The binder covered a surface of the Deinococci ribosomal silencing factor RsfS that took in the exposed face of several strands, a short helical region and the loops around them. It was a 72-residue minibinder that met this surface with two helices. Nothing here rests on binding measurements, and every structure and outcome was computed.

Target sequence: MPDVVQRIVDALDDRRAKDIAVLDLRRASETLDYFIVATGESSLQLRALEESVRDKLEAVGVRPKGVEGPSTRWVLLDYGFVVVHIMSPEARDFYDLEGLWADAERLEVTPTPPAATPPA

Starting binder sequence: MSREEEREAKRELFRAVERQLGEAYFAVLDIFDEAIEAADDEDREEIEEAKEEFQEEGTRLMNEILEELKRL

Co-folded model of the target and the binder:
């Protein structure tokens, strides 16, 4: 999993996002590389999750190419090769991006860096 | 247009369509919810049924559109 993707996962976990999913789209799409989908329970939490991701990536010099939101139901952060979707439960169920991309590989999410690398 | 510029343009198209579909969809849901709250008992059930139909058809349409964009 690319370093930027891991940092985004960690930022979402830092603000207690639910059901963080990483979709590897590289085998399913010629134009999209990674989607990250996470759930926030309130508009306030959606805003906090967005800020956490932006702050964590800015610390390593990575800036978004586009930002949509926050709305009461979802936020989109476009980093180019990875697009982050932070959604209310209603929006997540309704969009069902994981179903749309059911043929993509779903990566294992480990929010806290381990002290040792797990066996392959 | 270079290959990298073409990929970027397709990503921007995918992102923009995804964004606009979400914004439009939830704006309409909010309109339904306001109408439901304001309705009397007779009208409320009818409006709720219309909302449910919008959700079903809207999801199907958005899925079809996003499936087409996946092929770019």
């Amino acid at each position: 999993m690319p370093d930027v993707v891991q940092r985004i996962v960690d930022a979402l976990d830092d603000r207690r996002a639910k059901d963080i999913a990483v979709l590897d789209l590289r085998r399913a799409s010629e134009t999209l590389d990674y989607f990250i989908v996470a759930t926030g329970e309130s508009s306030l939490q959606l805003r906090a999750l967005e800020e956490s991701v932006r702050d964590k990536l800015e610390a390593v010099g990575v800036r978004p190419k586009g930002v949509e939101g926050p709305s009461t139901r979802w936020v989109l952060l476009d980093y180019g090769f990875v697009v982050v979707h932070i959604m209310s439960p209603e929006a997540r169920d309704f969009y069902d991006l994981e179903g749309l991309w059911a043929d993509a590989e779903r990566l294992e999410v480990t929010p806290t860096p381990p002290a040792a690398t797990p066996p392959a | 247009m270079s290959r990298e510029e073409e990929r970027e343009a397709k990503r921007e198209l995918f992102r923009a369509v995804e964004r606009q579909l979400g914004e439009a969809y939830f704006a309409v849901l909010d309109i339904f919810d306001e109408a439901i709250e304001a309705a009397d008992d007779e009208d409320r059930e009818e409006i709720e049924e219309a909302k449910e139909e919008f959700q079903e058809e809207g999801t199907r349409l958005m899925n079809e559109i996003l499936e087409e964009l996946k092929r770019l």

Each round mutated the running best, initially the starting binder, and all mutations were in the binder.

In round 1, the Thr59Lys/Asn63Arg variant was predicted to engage the target more strongly than the running best did. Both original residues, on helix 2, had only grazed the target. Lys59 formed a salt bridge with target Asp93 and lay against Phe94, while Arg63 paired with Asp96 and rested on Leu100. Long, positive side chains plausibly suited this mix of acidic and hydrophobic groups, although their separate shares were unknown. Both were carried forward.

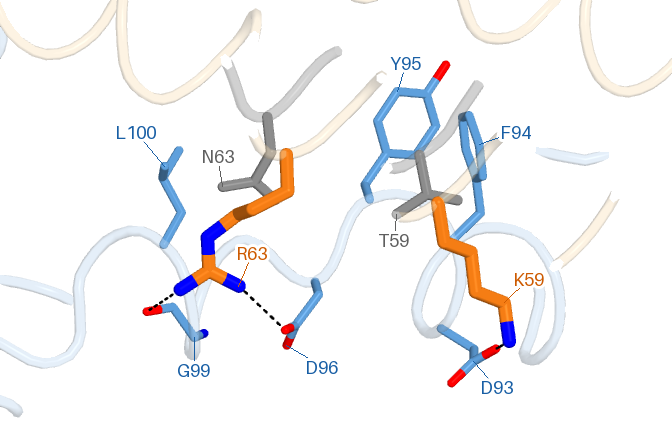
Thr59Lys and Asn63Arg near target Asp93, Phe94, Asp96 and Leu100, with old side chains gray, new ones orange and target residues blue. Dashes in these pictures mark polar contacts in a single prediction; the discussion ignores those that don't recur across predictions.

In round 2, benchmarked against the running best, the Arg7Ser/Phe26Trp variant ranked about equally for predicted binding. On helix 1, Ser7 still touched target Thr31 but lacked the arginine's salt bridge to Asp33 and hydrogen bond to the Glu30 backbone. Trp26 covered the same target residues as phenylalanine had: Arg73, Glu90, Ala91 and Phe94. Either both changes were tolerated or they offset each other, and neither was kept.

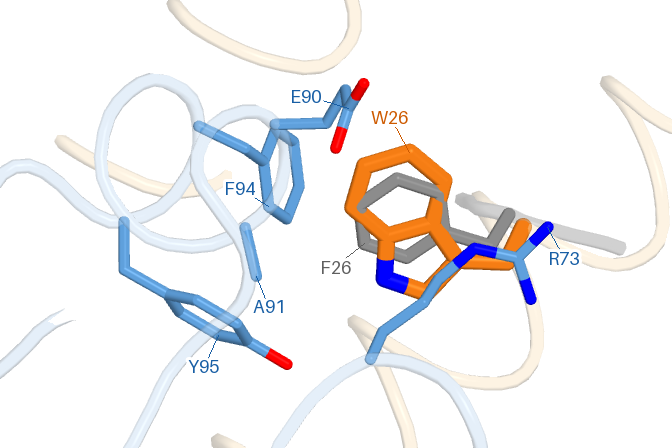
Phe26Trp beside target Arg73, Glu90, Ala91 and Phe94.

In round 3, Arg11Lys with Phe26Tyr rendered the binder less potent in predicted binding. Lys11, on helix 1, stayed against target Leu32 and hydrogen-bonded to the backbone of Gly80, where arginine had packed. Tyr26 retained Arg73 and bonded to the Ala91 backbone, but lost contact with Glu90 and Phe94. The new hydrogen bonds may have been a poor exchange for packing, and the pair was discarded.

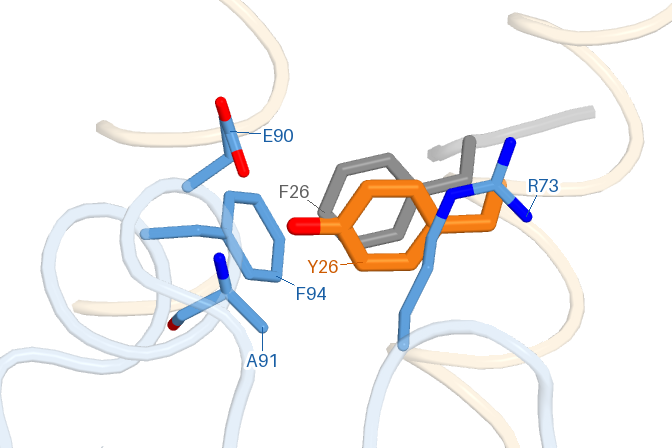
Phe26Tyr with target Arg73, Glu90, Ala91 and Phe94.

In round 4, the computed affinity of the Arg19Tyr/Gly22Phe variant, set against the running best, came out about even. Tyr19, on helix 1, gave up a salt bridge with target Glu68, stayed against Trp74 and hydrogen-bonded to Ser71. Phe22 reached target Arg73, Trp74, Met87, Ala91, Phe94 and Tyr95, where glycine had made little contact. Binder Glu18, however, lost its backbone hydrogen bond to target Tyr95. Lost polar interactions may have cancelled the added packing, and the running best stood.

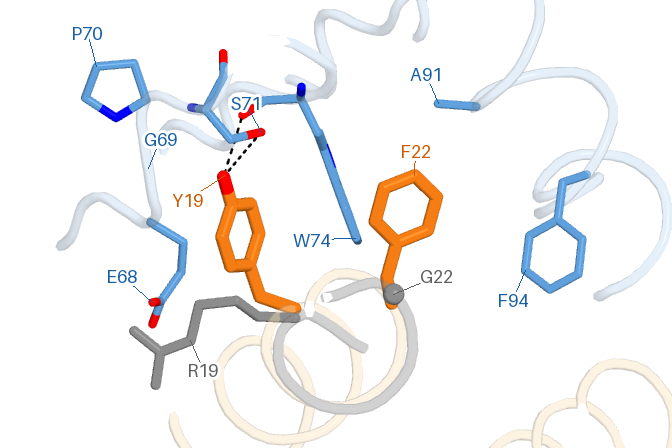
Arg19Tyr and Gly22Phe among target Glu68, Ser71, Trp74, Ala91 and Phe94.

In round 5, when Met62Ser and Lys70Glu were modeled, the stability of the complex was essentially unaffected. On helix 2, Ser62 kept target Phe94 but no longer reached Tyr95. Glu70 retained Trp101 but lost the lysine's contacts with Leu100 and its salt bridge to Asp103. These interactions perhaps contributed little, even though charge reversal beside an aspartate would usually be costly. Neither mutation was adopted.

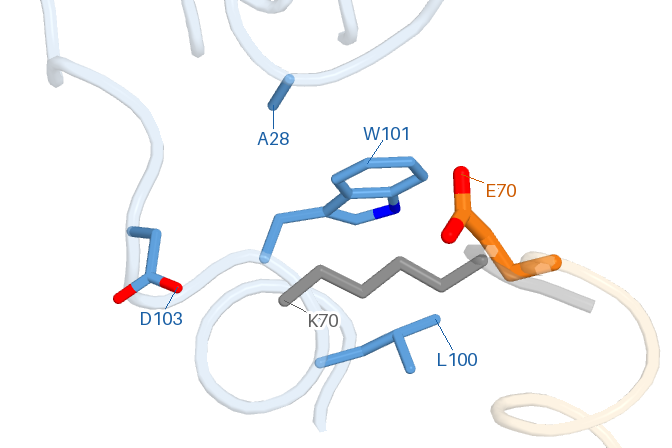
Lys70Glu near target Leu100, Trp101 and Asp103.

In round 6, the Arg11Lys/Arg19Leu/Tyr25Arg variant was predicted to engage the target less strongly than the running best did. The original helix 1 residues had contacted target Leu32 and Gly80 (Arg11), Glu68 and Trp74 (Arg19), and Phe94 (Tyr25). The variant could not be placed reliably on the target, so its contacts offered no explanation, and it was set aside.

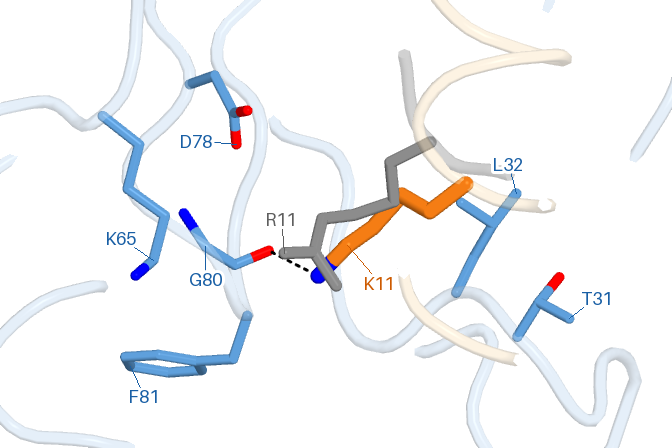
Arg11Lys with target Leu32, Lys65, Asp78 and Gly80.

In round 7, benchmarked against the running best, the Glu18Met variant ranked far higher for predicted binding. Glu18, in the middle of helix 1, had hydrogen-bonded to target His85 and lain against Tyr95. Methionine nestled among Trp74, His85, Tyr95 and Leu97 and preserved the backbone hydrogen bond to Tyr95. Burying a carboxylate means stripping away its water, so a flexible, nonpolar side chain probably suited this largely hydrophobic pocket much better. Met18 was carried forward.

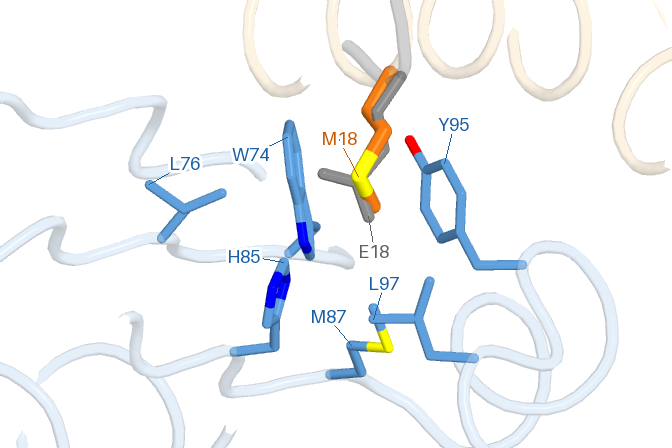
Glu18Met among target Trp74, His85, Tyr95 and Leu97.

In round 8, Gly58Pro, Lys59Ala and Arg63Ser together rendered the binder far less potent in predicted binding. Ala59 lost the salt bridge to target Asp93 and only brushed Phe94, while Ser63 lost Asp96, Gly99 and Leu100. Pro58, like glycine, scarcely met Phe94. The loss was consistent with undoing the gains of round 1, but proline lacks a backbone amide hydrogen and may also have disturbed helix 2. The variant was dropped.

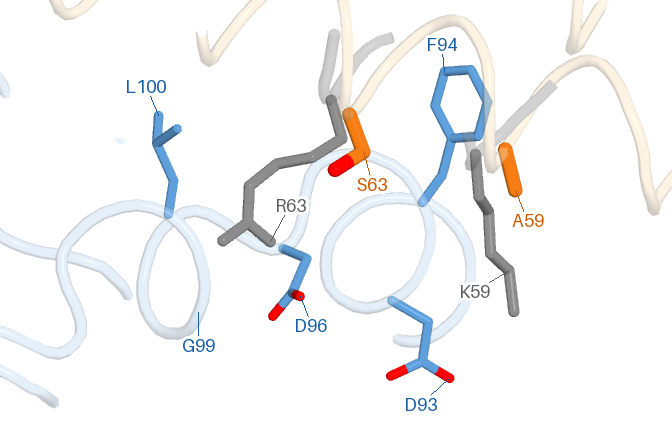
Lys59Ala and Arg63Ser opposite target Asp93, Phe94, Asp96 and Leu100.

In round 9, the computed affinity of the Phe14Tyr variant came out roughly level with the running best. Phe14, on helix 1, had only skimmed target Leu100 in that model. Tyrosine touched Phe35 and hydrogen-bonded to His85, but binder Met18 lost contact with target Trp74 and His85. The new bond may have come at the expense of the methionine's fit, and phenylalanine was retained.

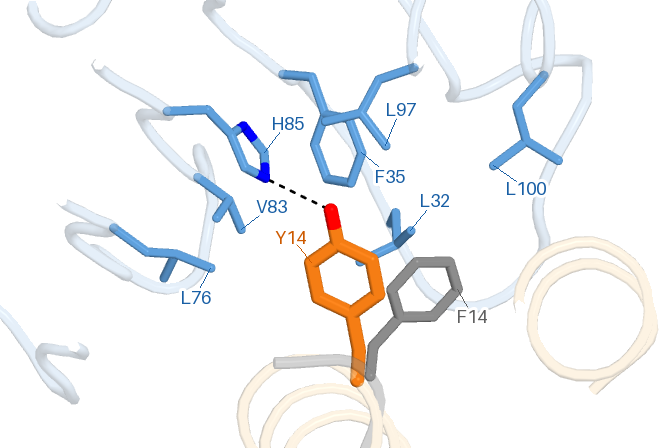
Phe14Tyr near target Phe35, His85 and Leu100.

In round 10, when Lys10Arg, Tyr25Phe and Gly58Ala were modeled, the complex was greatly destabilized. Arg10 touched target Thr31 as lysine had, Phe25 lay against Phe94 as tyrosine had, and Ala58 remained at the fringe of Phe94. The contacts did not explain so large a loss from such conservative changes, and none was kept.

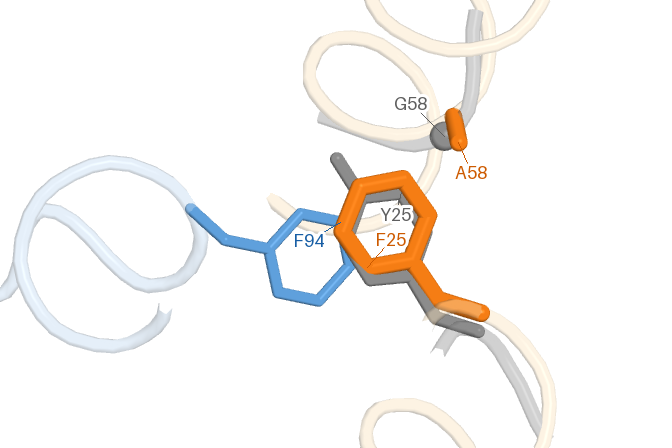
Tyr25Phe and Gly58Ala beside target Phe94.

In round 11, the Arg7Lys/Phe14Tyr variant was predicted to engage the target less strongly than the running best did. Lys7 still touched target Thr31 but lost the Asp33 salt bridge and the hydrogen bonds to the Glu30 and Thr31 backbone. Tyr14 this time lay against Leu32. Because Phe14Tyr alone had been neutral, Lys7 or the combination was the likely cause. Lost bonds were an incomplete explanation, since Ser7 had also lacked them in round 2 without a net penalty. The pair was rejected.

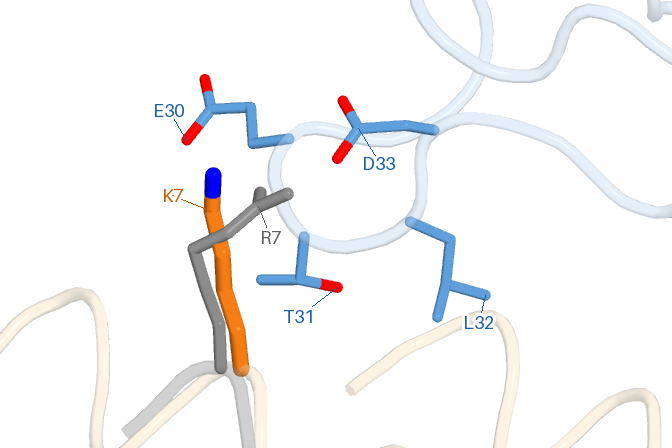
Arg7Lys beside target Glu30, Thr31, Leu32 and Asp33.

In round 12, benchmarked against the running best, the Leu29Ile variant ranked about the same for predicted binding. Leu29, on helix 1, had made no lasting contact, and isoleucine only grazed target Glu90. A swap between similar side chains at the margin apparently mattered little, and leucine stayed.

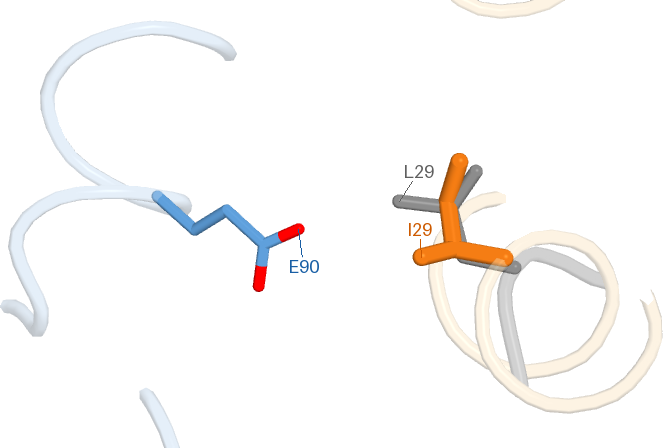
Leu29Ile near target Glu90.

In round 13, Arg3Ile with Met62Phe rendered the binder less potent in predicted binding. Ile3, at the start of helix 1, lost the arginine's faint contact with target Glu30, while Phe62 met Phe94 and Tyr95 just as methionine had. A rigid ring may have fitted less well where a small serine had been tolerated, but the contacts did not settle the cause. Neither change was retained.

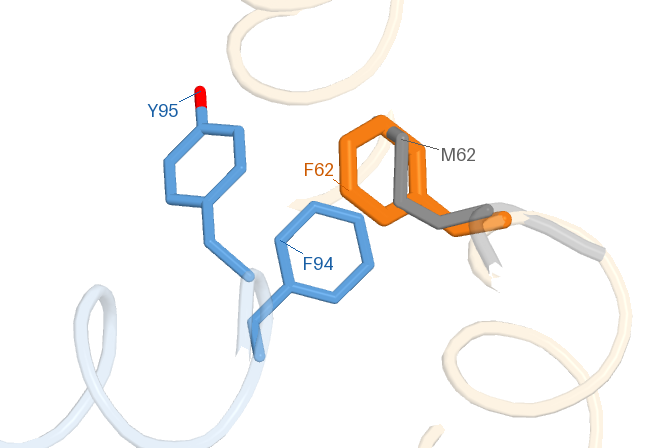
Met62Phe against target Phe94 and Tyr95.

In round 14, the computed affinity of the Glu6Arg/Lys10Val/Glu68Ala variant, set against the running best, came out ahead. Arg6 reached target Thr31, which glutamate had not steadily contacted, and Val10 took over the lysine's contact with that threonine. Binder position 68, on helix 2, stayed clear of the target. Binder Phe14 and Arg15 also regained packing against target Leu32 and Asp78, respectively. Closer cover of the Thr31 loop, or less negative charge facing an acidic surface, might have helped, though no mutation could be credited alone. All three were carried forward.

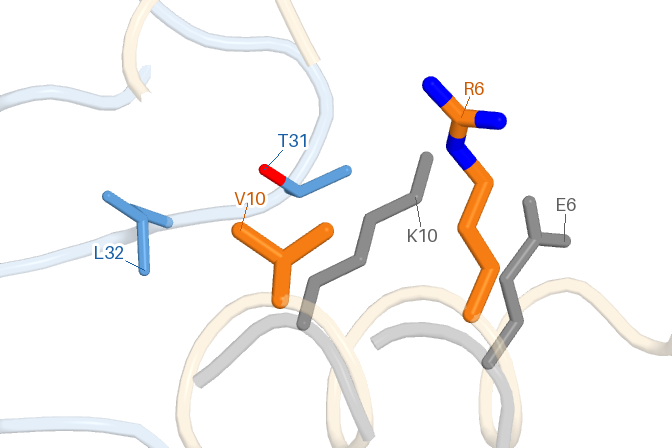
Glu6Arg and Lys10Val beside target Thr31 and Leu32.

In round 15, when Tyr25Phe and Gly58Arg were modeled, the complex was destabilized. Phe25 kept its contact with target Phe94, and Arg58 now pressed against the same ring. Binder Met18 lost target Leu97, however, and binder Met62 lost target Tyr95. Added bulk near Phe94 may have shifted the binder away from those contacts, although the missing tyrosine hydroxyl could also have mattered. The pair was discarded.

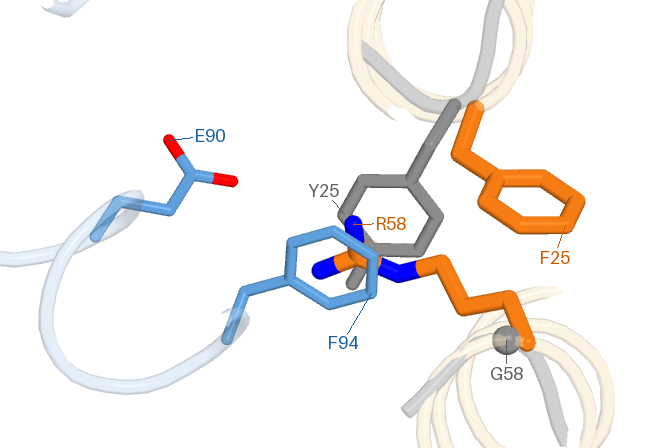
Tyr25Phe and Gly58Arg near target Glu90 and Phe94.

In round 16, the Tyr25Arg/Phe26Leu variant was predicted to engage the target far less strongly than the running best did. Arg25 still touched target Phe94, and Leu26 kept Arg73, Ala91 and Phe94 while exchanging Glu90 for Tyr95. The partners changed little, so the loss may have reflected the removal of broad aromatic faces from this part of helix 1. The variant was not kept.

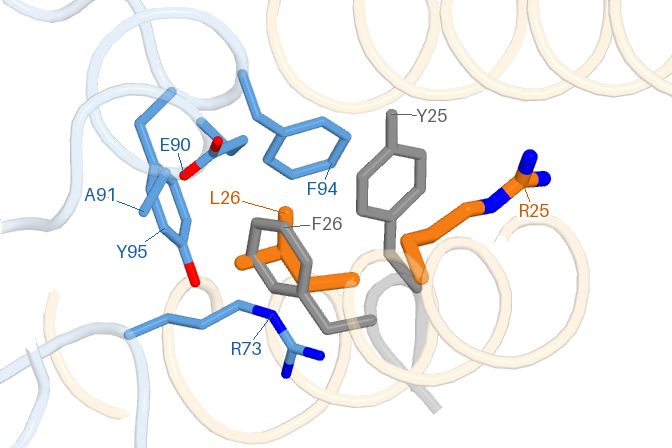
Tyr25Arg and Phe26Leu with target Arg73, Glu90, Ala91, Phe94 and Tyr95.

In round 17, benchmarked against the running best, the Arg15His variant ranked lower for predicted binding. Arg15, on helix 1, had stretched across the target's strands, touching Gly66 and Leu76 and forming salt bridges with Glu68 and Asp78. Histidine contacted Leu76, Asp78 and Val83 but made neither bridge, probably because it is shorter and mostly uncharged at neutral pH. Arginine was retained.

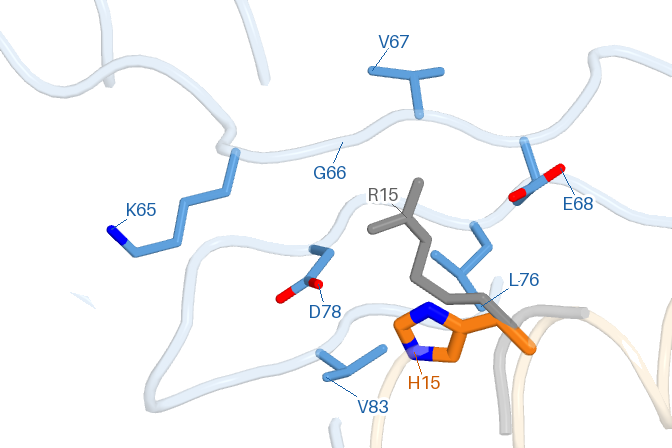
Arg15His over target Gly66, Glu68, Leu76, Asp78 and Val83.

The best design overall came from round 14 and carried Glu6Arg, Lys10Val, Glu18Met, Thr59Lys, Asn63Arg and Glu68Ala. Its interface was modeled with confidence, and its predicted binding was far stronger than that of the starting binder.

Final binder sequence: MSREERREAVRELFRAVMRQLGEAYFAVLDIFDEAIEAADDEDREEIEEAKEEFQEEGKRLMREILEALKRL

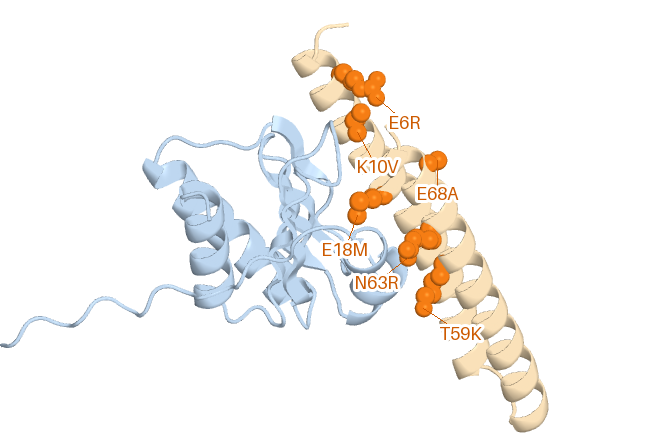
The whole final complex, with the target pale blue, the binder pale orange and the side chains that differ from the start as orange spheres.

The predictions favored a binder with a hydrophobic center bordered by positive charges. The clearest preferences, each isolated by a single mutation, were methionine over glutamate at binder position 18, facing target His85, Tyr95 and Leu97, and arginine over histidine at position 15, bridging target Glu68 and Asp78. Combined mutations supported Lys59 and Arg63 opposite target Asp93 and Asp96, the aromatic Tyr25 and Phe26 around target Phe94, and Arg6 and Val10 over target Thr31, introduced together with Ala68.

The predictions argued against shortening the basic side chains at binder positions 15, 59 and 63, and against lysine in place of Arg7 or Arg11. Every variant that replaced Tyr25 or Gly58 also fared worse, although neither was changed alone. Extra contacts did not by themselves improve predicted binding, particularly when they came with a loosening of Met18 in its pocket.